# Reading the interface between a minibinder and a DUF538 protein

The starting design is a 75-residue minibinder that rests two helices and a loop against a DUF538 domain-containing protein from the grasses (Poaceae). All structures and effects described here come from computation, not experiment.

Target: MASQAIESNRPGAEVFDGDAICRKKSVDLLEELGLPKGLLPMEDIQEFGYNRTTGFMWLVQRKKKVEHTFKKIKQTVSYAAEVTAFAEKGKLRKITGVKTKELMLWLSVVEVYVPEASPEKVTFKTGTGLSDSFDATAFALGE

Starting design: PDPAVAEAIRRRATLRHQILTAILPAILRYLEAGGEDDDEDADVDVKGVTPEQIRYYIELHDYLTTFLPTNFPNQ

Predicted complex (target, then binder):
Amino acid sequence: MASQAIESNRPGAEVFDGDAICRKKSVDLLEELGLPKGLLPMEDIQEFGYNRTTGFMWLVQRKKKVEHTFKKIKQTVSYAAEVTAFAEKGKLRKITGVKTKELMLWLSVVEVYVPEASPEKVTFKTGTGLSDSFDATAFALGE
Amino acid sequence: PDPAVAEAIRRRATLRHQILTAILPAILRYLEAGGEDDDEDADVDVKGVTPEQIRYYIELHDYLTTFLPTNFPNQ
Repeated sequence: MASQAIESNRPGAEVFDGDAICRKKSVDLLEELGLPKGLLPMEDIQEFGYNRTTGFMWLVQRKKKVEHTFKKIKQTVSYAAEVTAFAEKGKLRKITGVKTKELMLWLSVVEVYVPEASPEKVTFKTGTGLSDSFDATAFALGE
Repeated sequence: PDPAVAEAIRRRATLRHQILTAILPAILRYLEAGGEDDDEDADVDVKGVTPEQIRYYIELHDYLTTFLPTNFPNQ
């Protein structure tokens, strides 16, 4: 499903190859959207694409799974080999490839956004219908 | 207690209770399927769950079912 969505959105997209440029361009997009720059701490990124017409973005990394712990909120998040989302101002929605660890199980993260009323916060939504908000500083680069 | 601290406790307990409410049926379906569930898009990844984990989840869910209305009535 992720690979099929990527190929459907590749025509007309900006596509970058290689870890250094993919990391820079994906962080630039997050900044443009008003989202914390450290939301996607993936490793050895092979490809980044963003289709401005559809809003669809994707990241492909070499490893099948990267786990990252956001220390300030004590949450461990995993990133699959292919991560996709629809990007809009202040929000990533219909996210695939991202899970958060709760009660020793992995829950799908489907949406992340900065609330207009609380721009210092980031709200996460899971596929199970849960949402929680955290200080945006927890997701700065290097966190 | 400080209202902000009480609210944080309530939110955490509520979130954990909601998670458990969602995962227990998913665990049951996984066990009924003989442990062969390859749905990568599932909301909860229950692959490899152990009997000890299942007991823990059941006990915690029961605890939170009582904890919330006892400590945060009419929430």

The binder's helix 1 covers a largely hydrophobic surface formed by target L103, L105, L107, T128 and L130, with the acidic target residues E102 and D132 alongside. The binder's loop follows a target strand, making backbone hydrogen bonds from D43 to target S108 and from D45 to target W106. From helix 2, Y57 reaches target L103 and L105.

Target residues are always labelled as such, and all others belong to the binder. Each variant is made from, and compared with, the best design so far, called the template.

## Helix 1 and the target's exposed leucines

The first variant combines L20F, I23V and D45R. In the template, L20 touches target L103, I23 touches target L105, and D45 forms a salt bridge with target K99. These mutations are predicted to leave the binder less able to bind, so they are dropped. The variant has no reliable modelled placement on the target. Charge repulsion between arginine and target K99 is a plausible cause, although the helix mutations could also contribute.

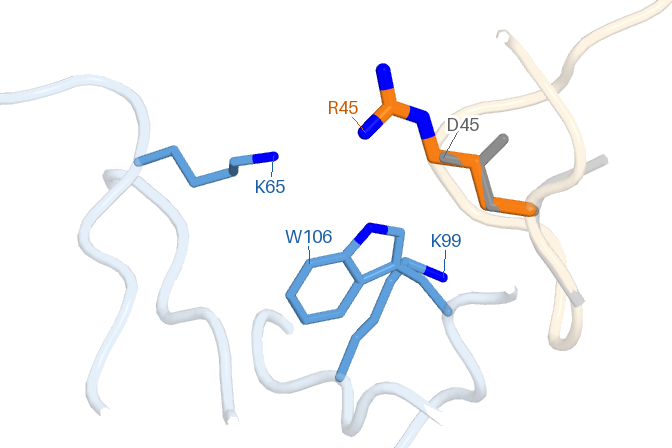
D45R near target K65, K99 and W106, with the old side chain gray, the new one orange and target residues blue. Dashes in these pictures mark polar contacts in a single prediction; some don't hold up in repeat predictions, and the text doesn't count them.

Next come R11H, L15Y and E40P. R11 forms a salt bridge with target D132, L15 lies against target L130, and E40 grazes target K99. The predicted verdict is little change, and the template stays. H11 hydrogen-bonds to target D132, Y15 spreads across target E102, L130 and D132, and P40 makes no lasting contact. The broader tyrosine surface may offset the lost salt bridge.

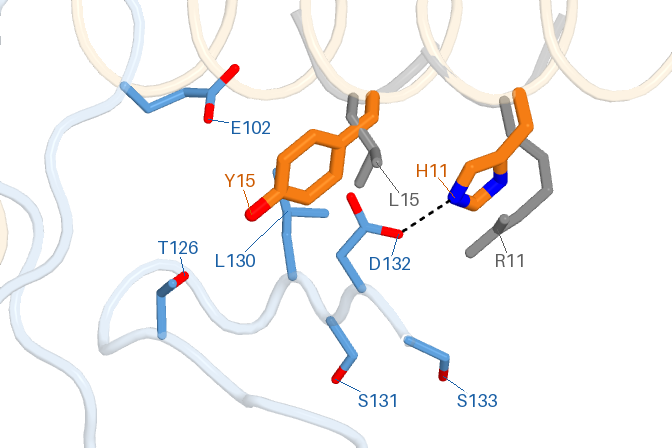
L15Y and R11H beside target E102, L130 and D132.

Of the positions changed by P1N, L20A and P25T, only L20 meets the target, at its L103. Carrying these mutations, the modelled complex appears far more stable, and the variant becomes the template. A20 only brushes target L103, but I23 and L60 now reach that leucine, and V44 reaches target L105. Meanwhile, L15 leaves target L130 and I19 leaves target L107. Alanine may let both helices settle around target L103. Neither N1 nor T25 makes steady contact, though removing a proline could regularize helix 1, so the credit cannot be assigned.

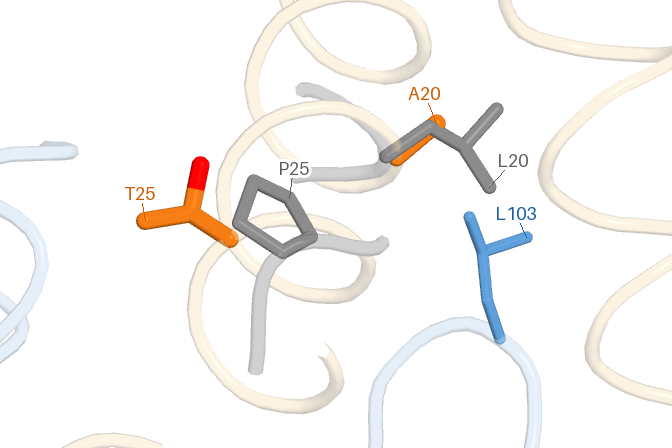
L20A and P25T, shown with target L103.

A22V changes an alanine resting on target T128, while E59R changes a helix 2 residue with no steady target contact. After these mutations, the binder is expected to bind more tightly, and both are carried forward. V22 touches target T128 and L130, although I19 loses target L130 and V44 loses target L105. Since R59 also stays off the target, valine filling a small gap is the likelier explanation.

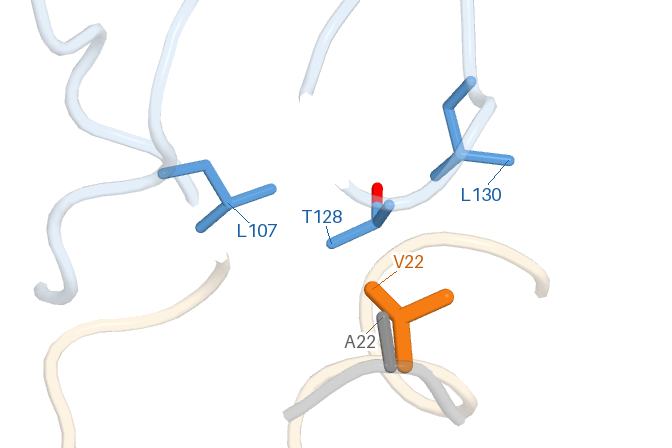
A22V among target L107, T128 and L130.

## The strand-pairing loop and its neighbours

Another variant carries A42L, V44I and Y57R. A42 skims target S108 and V44 rests on target L107. Y57 hydrogen-bonds to the backbone of target L103 and covers target L103, M104 and L105. If these mutations were made, binding is predicted to be severely compromised, so the template stands. No dependable bound arrangement emerges. Larger loop residues might crowd the strand, and arginine may suit the tyrosine's hydrophobic surroundings poorly.

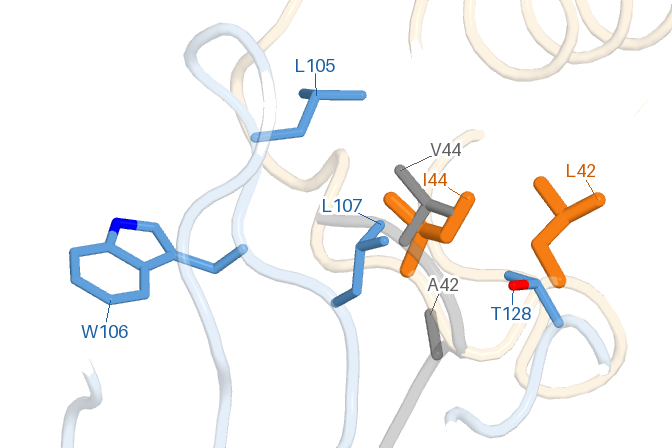
V44I and A42L near target L105, W106, L107 and T128.

Q18W and D43L replace a glutamine lying on target L130 and an aspartate that pairs with the backbone of target S108 and touches target G127 and T128. With them, the binder is predicted to hold the target far less firmly, and neither is kept. Its placement is too uncertain to read contacts from. Tryptophan may be too bulky, or leucine ill suited to the polar groups of the target loop.

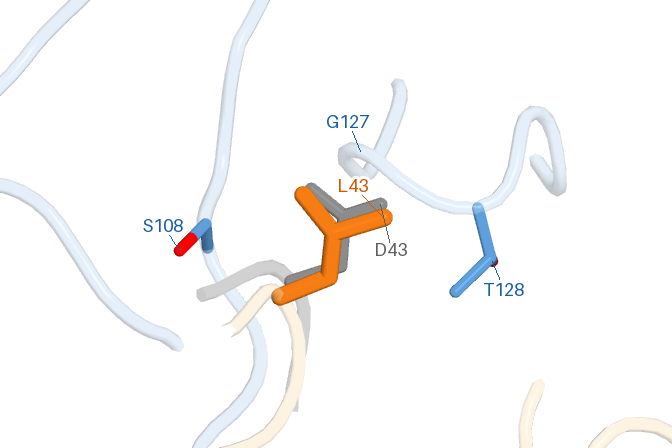
D43L beside target S108, G127 and T128.

D43T changes the same aspartate, this time with I19Y, where the isoleucine touches target E102 and L103. The pair is predicted to leave the binder much less able to bind and is set aside. T43 keeps the backbone pairing but loses target T128, while Y19 hydrogen-bonds to target E102 and touches target L103 and L130. Some contacts appear elsewhere, but I23 loses target L105 and Y56 loses target M104. The ring may displace its neighbours at a cost that a new hydrogen bond cannot repay.

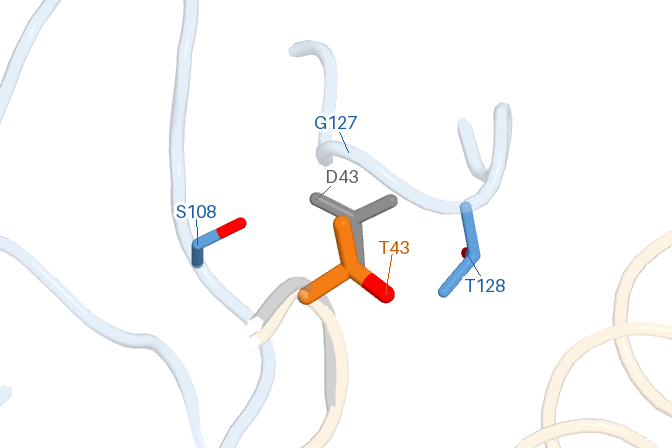
D43T with target S108, G127 and T128.

## The contact faces of both helices

L15S, Q18S and L60I alter residues that touch target D132, L130 and L103, respectively. The computed verdict is detrimental, and the template is retained. S15 has no steady partner, whereas S18 and I60 keep theirs. Although A42 gains a hydrogen bond to target S108 and V44 reaches target L105, the two short serines probably bury less surface than the residues they replace.

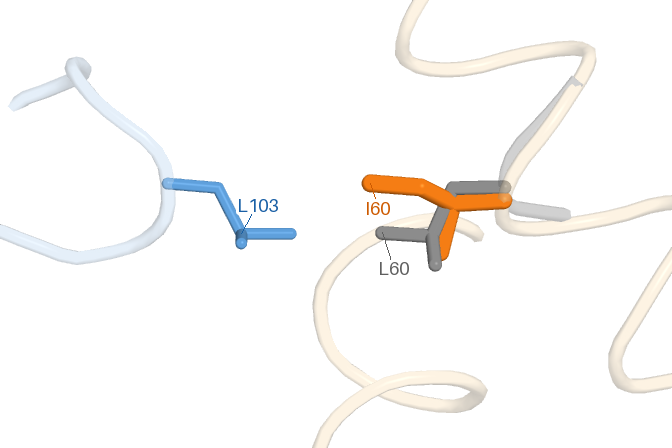
L60I next to target L103.

L15N, I23L and Y57H come together. L15 meets target D132, I23 spans target L103 and L105, and Y57 covers target L103 through L105. Carrying these mutations, the predicted complex appears far less stable than the template, which stays. There is no trustworthy bound structure to inspect. Reshaping two residues that share the same target leucines may disrupt that patch, but no single mutation can be blamed.

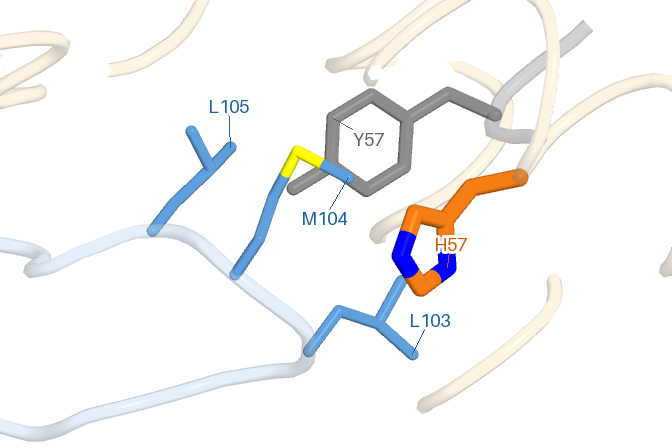
Y57H near target L103, M104 and L105.

E40D shortens a residue at the fringe of target K99, and Y57P replaces the tyrosine over target L103 through L105. After these mutations, the binder is expected to bind much more loosely, so both are discarded. D40 still grazes target K99, but P57 retains only a glancing contact with target L103. Proline removes the ring and its hydrogen bond and may distort helix 2, apparently outweighing new contacts made by I19 and I23.

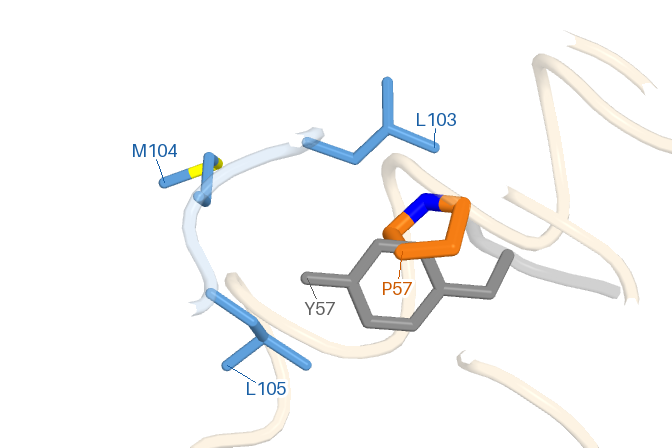
Y57P beside target L103, M104 and L105.

R16V, Q18W and A42L follow. R16 and A42 lightly touch target L103 and S108, respectively, and Q18 rests on target L130. Making these mutations would badly compromise predicted binding, and the template is unchanged. No convincing placement is found. Q18W and A42L have each appeared in another strongly unfavorable variant, which casts suspicion on bulk at these sites without isolating either.

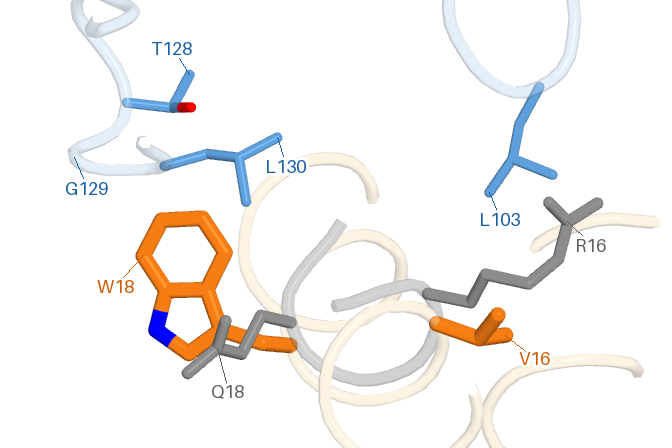
Q18W and R16V with target L103, T128, G129 and L130.

D41N changes a loop residue that just reaches target M1, while Y57I replaces the tyrosine covering target L103 through L105. With this pair, the modelled binder holds the target about as firmly, and the template stays. N41 skims target S108, and I57 touches only target L103. Elsewhere, I23 gains target L107, D45 leans on target W106, and A42 hydrogen-bonds to target S108. These adjustments may compensate, suggesting that the tyrosine's hydrogen bond is dispensable when a suitable hydrophobic side chain remains.

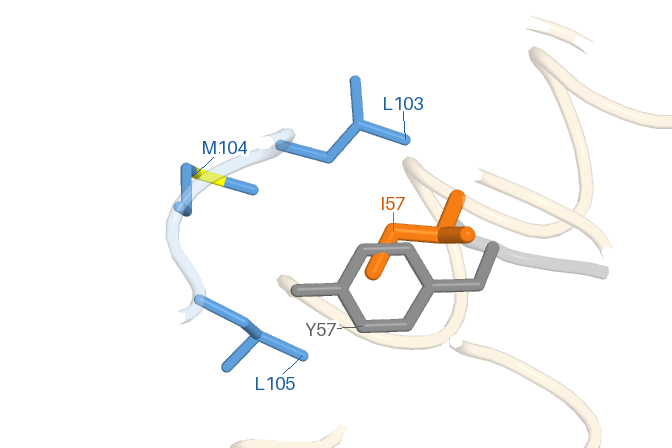
Y57I alongside target L103, M104 and L105.

## The middle of helix 1 and the adjoining loop

A20L, V22A and T25P restore three starting residues. In the template, A20 brushes target L103, V22 touches target T128 and L130, and T25 has no steady partner. The variant is predicted to be far less able to bind and is not kept. L20 regains target L103 while I23 and L60 lose it, and A22 loses target L130. This mirrors the earlier changes and fits the idea that leucine obstructs its neighbours, though the proline and the smaller residue 22 may matter too.

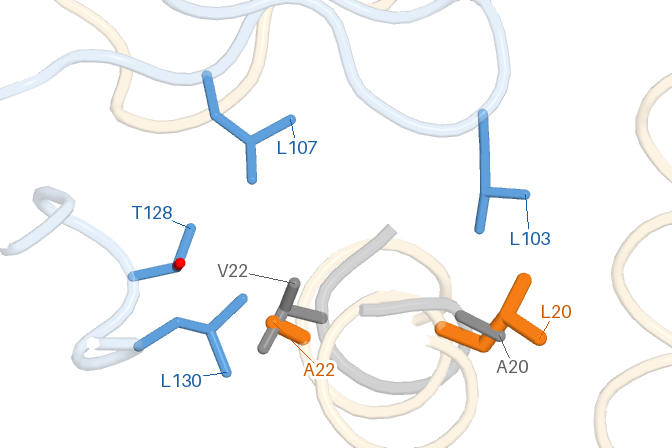
V22A and A20L near target L103, L107, T128 and L130.

A4E, I19L and D45I span helix and loop. A4 has no steady contact, I19 touches target E102 and L103, and D45 makes its salt bridge with target K99 and backbone bond with target W106. The predicted verdict is beneficial, and this variant becomes the template. E4 stays off the target, and L19 touches target E102 and L130. I45 preserves the backbone bond and lies against target K99 and W106, while A42 gains a hydrogen bond to target S108. Nonpolar contact with the lysine's stem and the tryptophan may more than replace the salt bridge, though L19 could equally supply the gain.

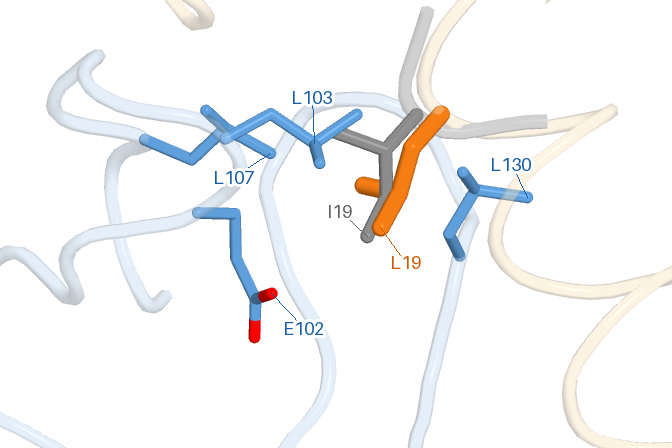
I19L among target E102, L103, L107 and L130.

L15V, L19F and V22A run along one helical face, where L15 meets target D132, L19 meets target E102 and L130, and V22 meets target T128 and L130. Carrying them, the computed complex appears far less stable, so the template remains. V15 keeps its partner, F19 adds target L107 and T126, and A22 loses target L130. Like tyrosine earlier, phenylalanine may be too large here despite its extra contacts, but the loss of valine is another candidate.

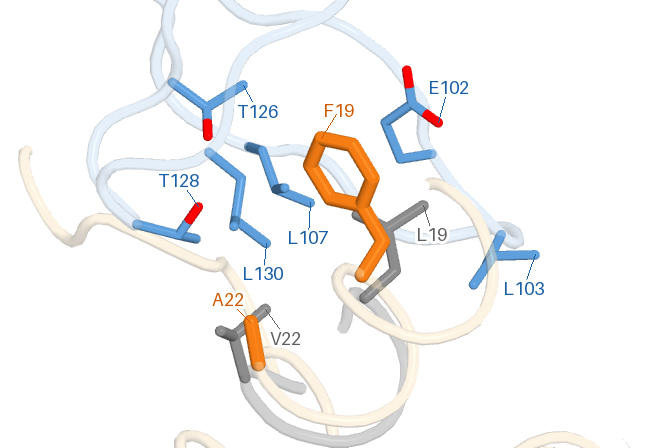
L19F and V22A beside target E102, L107, T126, T128 and L130.

A20V and V44M enlarge an alanine grazing target L103 and a valine resting on target L107. After these mutations, the binder is predicted to bind far more loosely, and neither is adopted. V20 still scarcely reaches target L103, while M44 touches target L105 and L107. However, I45 loses its packing against target K99 and W106, and V22 loses target L130. The longer methionine may push the loop out of position, with valine possibly disturbing the helix as well.

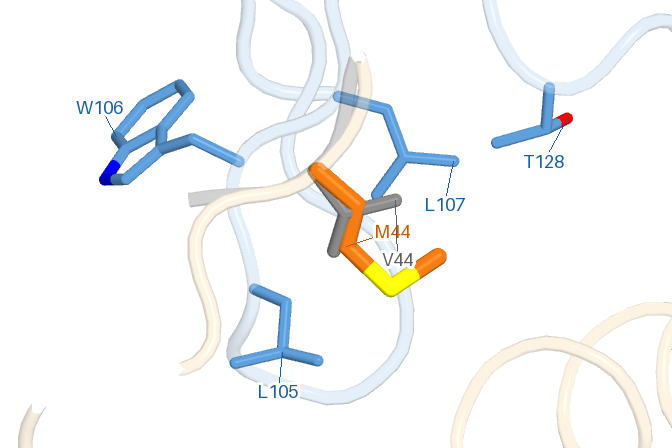
V44M near target L105, W106, L107 and T128.

L19I, A20L and H61Y alter both helices. L19 lies against target E102 and L130, A20 brushes target L103, and H61 makes no lasting contact. With these mutations, the binder is expected to hold the target much less firmly, and the template stands. Its position is too uncertain for contacts to explain the result, though crowding at position 20 would fit the other variants.

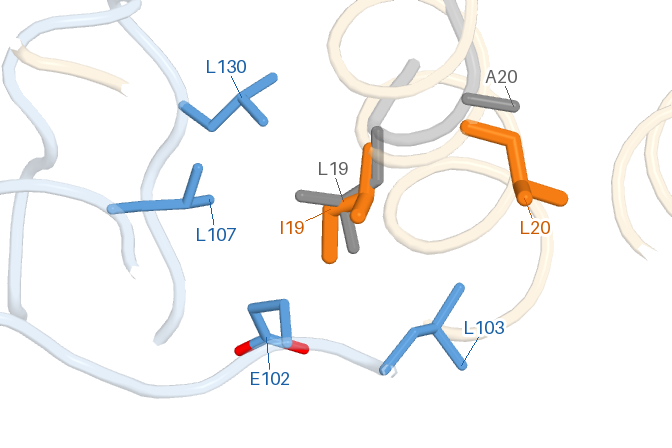
L19I and A20L with target E102, L103, L107 and L130.

## The interface as a whole

The best design carries P1N, A4E, I19L, L20A, A22V, P25T, D45I and E59R. Its interface is confidently modelled, and it is predicted to bind far better than the starting design.

Final design: NDPEVAEAIRRRATLRHQLATVILTAILRYLEAGGEDDDEDADVIVKGVTPEQIRYYIRLHDYLTTFLPTNFPNQ

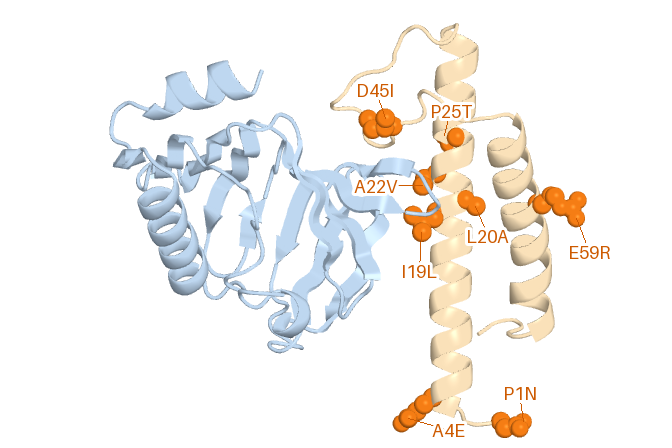
The final complex, with the target pale blue, the binder pale orange and side chains that differ from the start as orange spheres.

The predictions favor a closely fitted hydrophobic face over the target's leucines, though each preference is inferred from mutations made in groups. On helix 1, that means leucine at 19 and valine at 22 against target L130, isoleucine at 23 across target L103 and L105, and a small alanine at 20. L15 and Q18 cover the edge, where tyrosine at 15 also seems tolerated. On helix 2, Y56, Y57 and L60 cover target L103 through L105, and position 57 appears to need a substantial hydrophobic side chain, such as tyrosine or isoleucine.

In the loop, the predictions favor keeping the backbone bonds to target W106 and S108, with aspartate at 43, valine at 44 and isoleucine at 45. They argue against aromatic rings at 18 or 19, anything larger than alanine at 20, added bulk at 42 or 44, arginine facing target K99, and proline within either helix.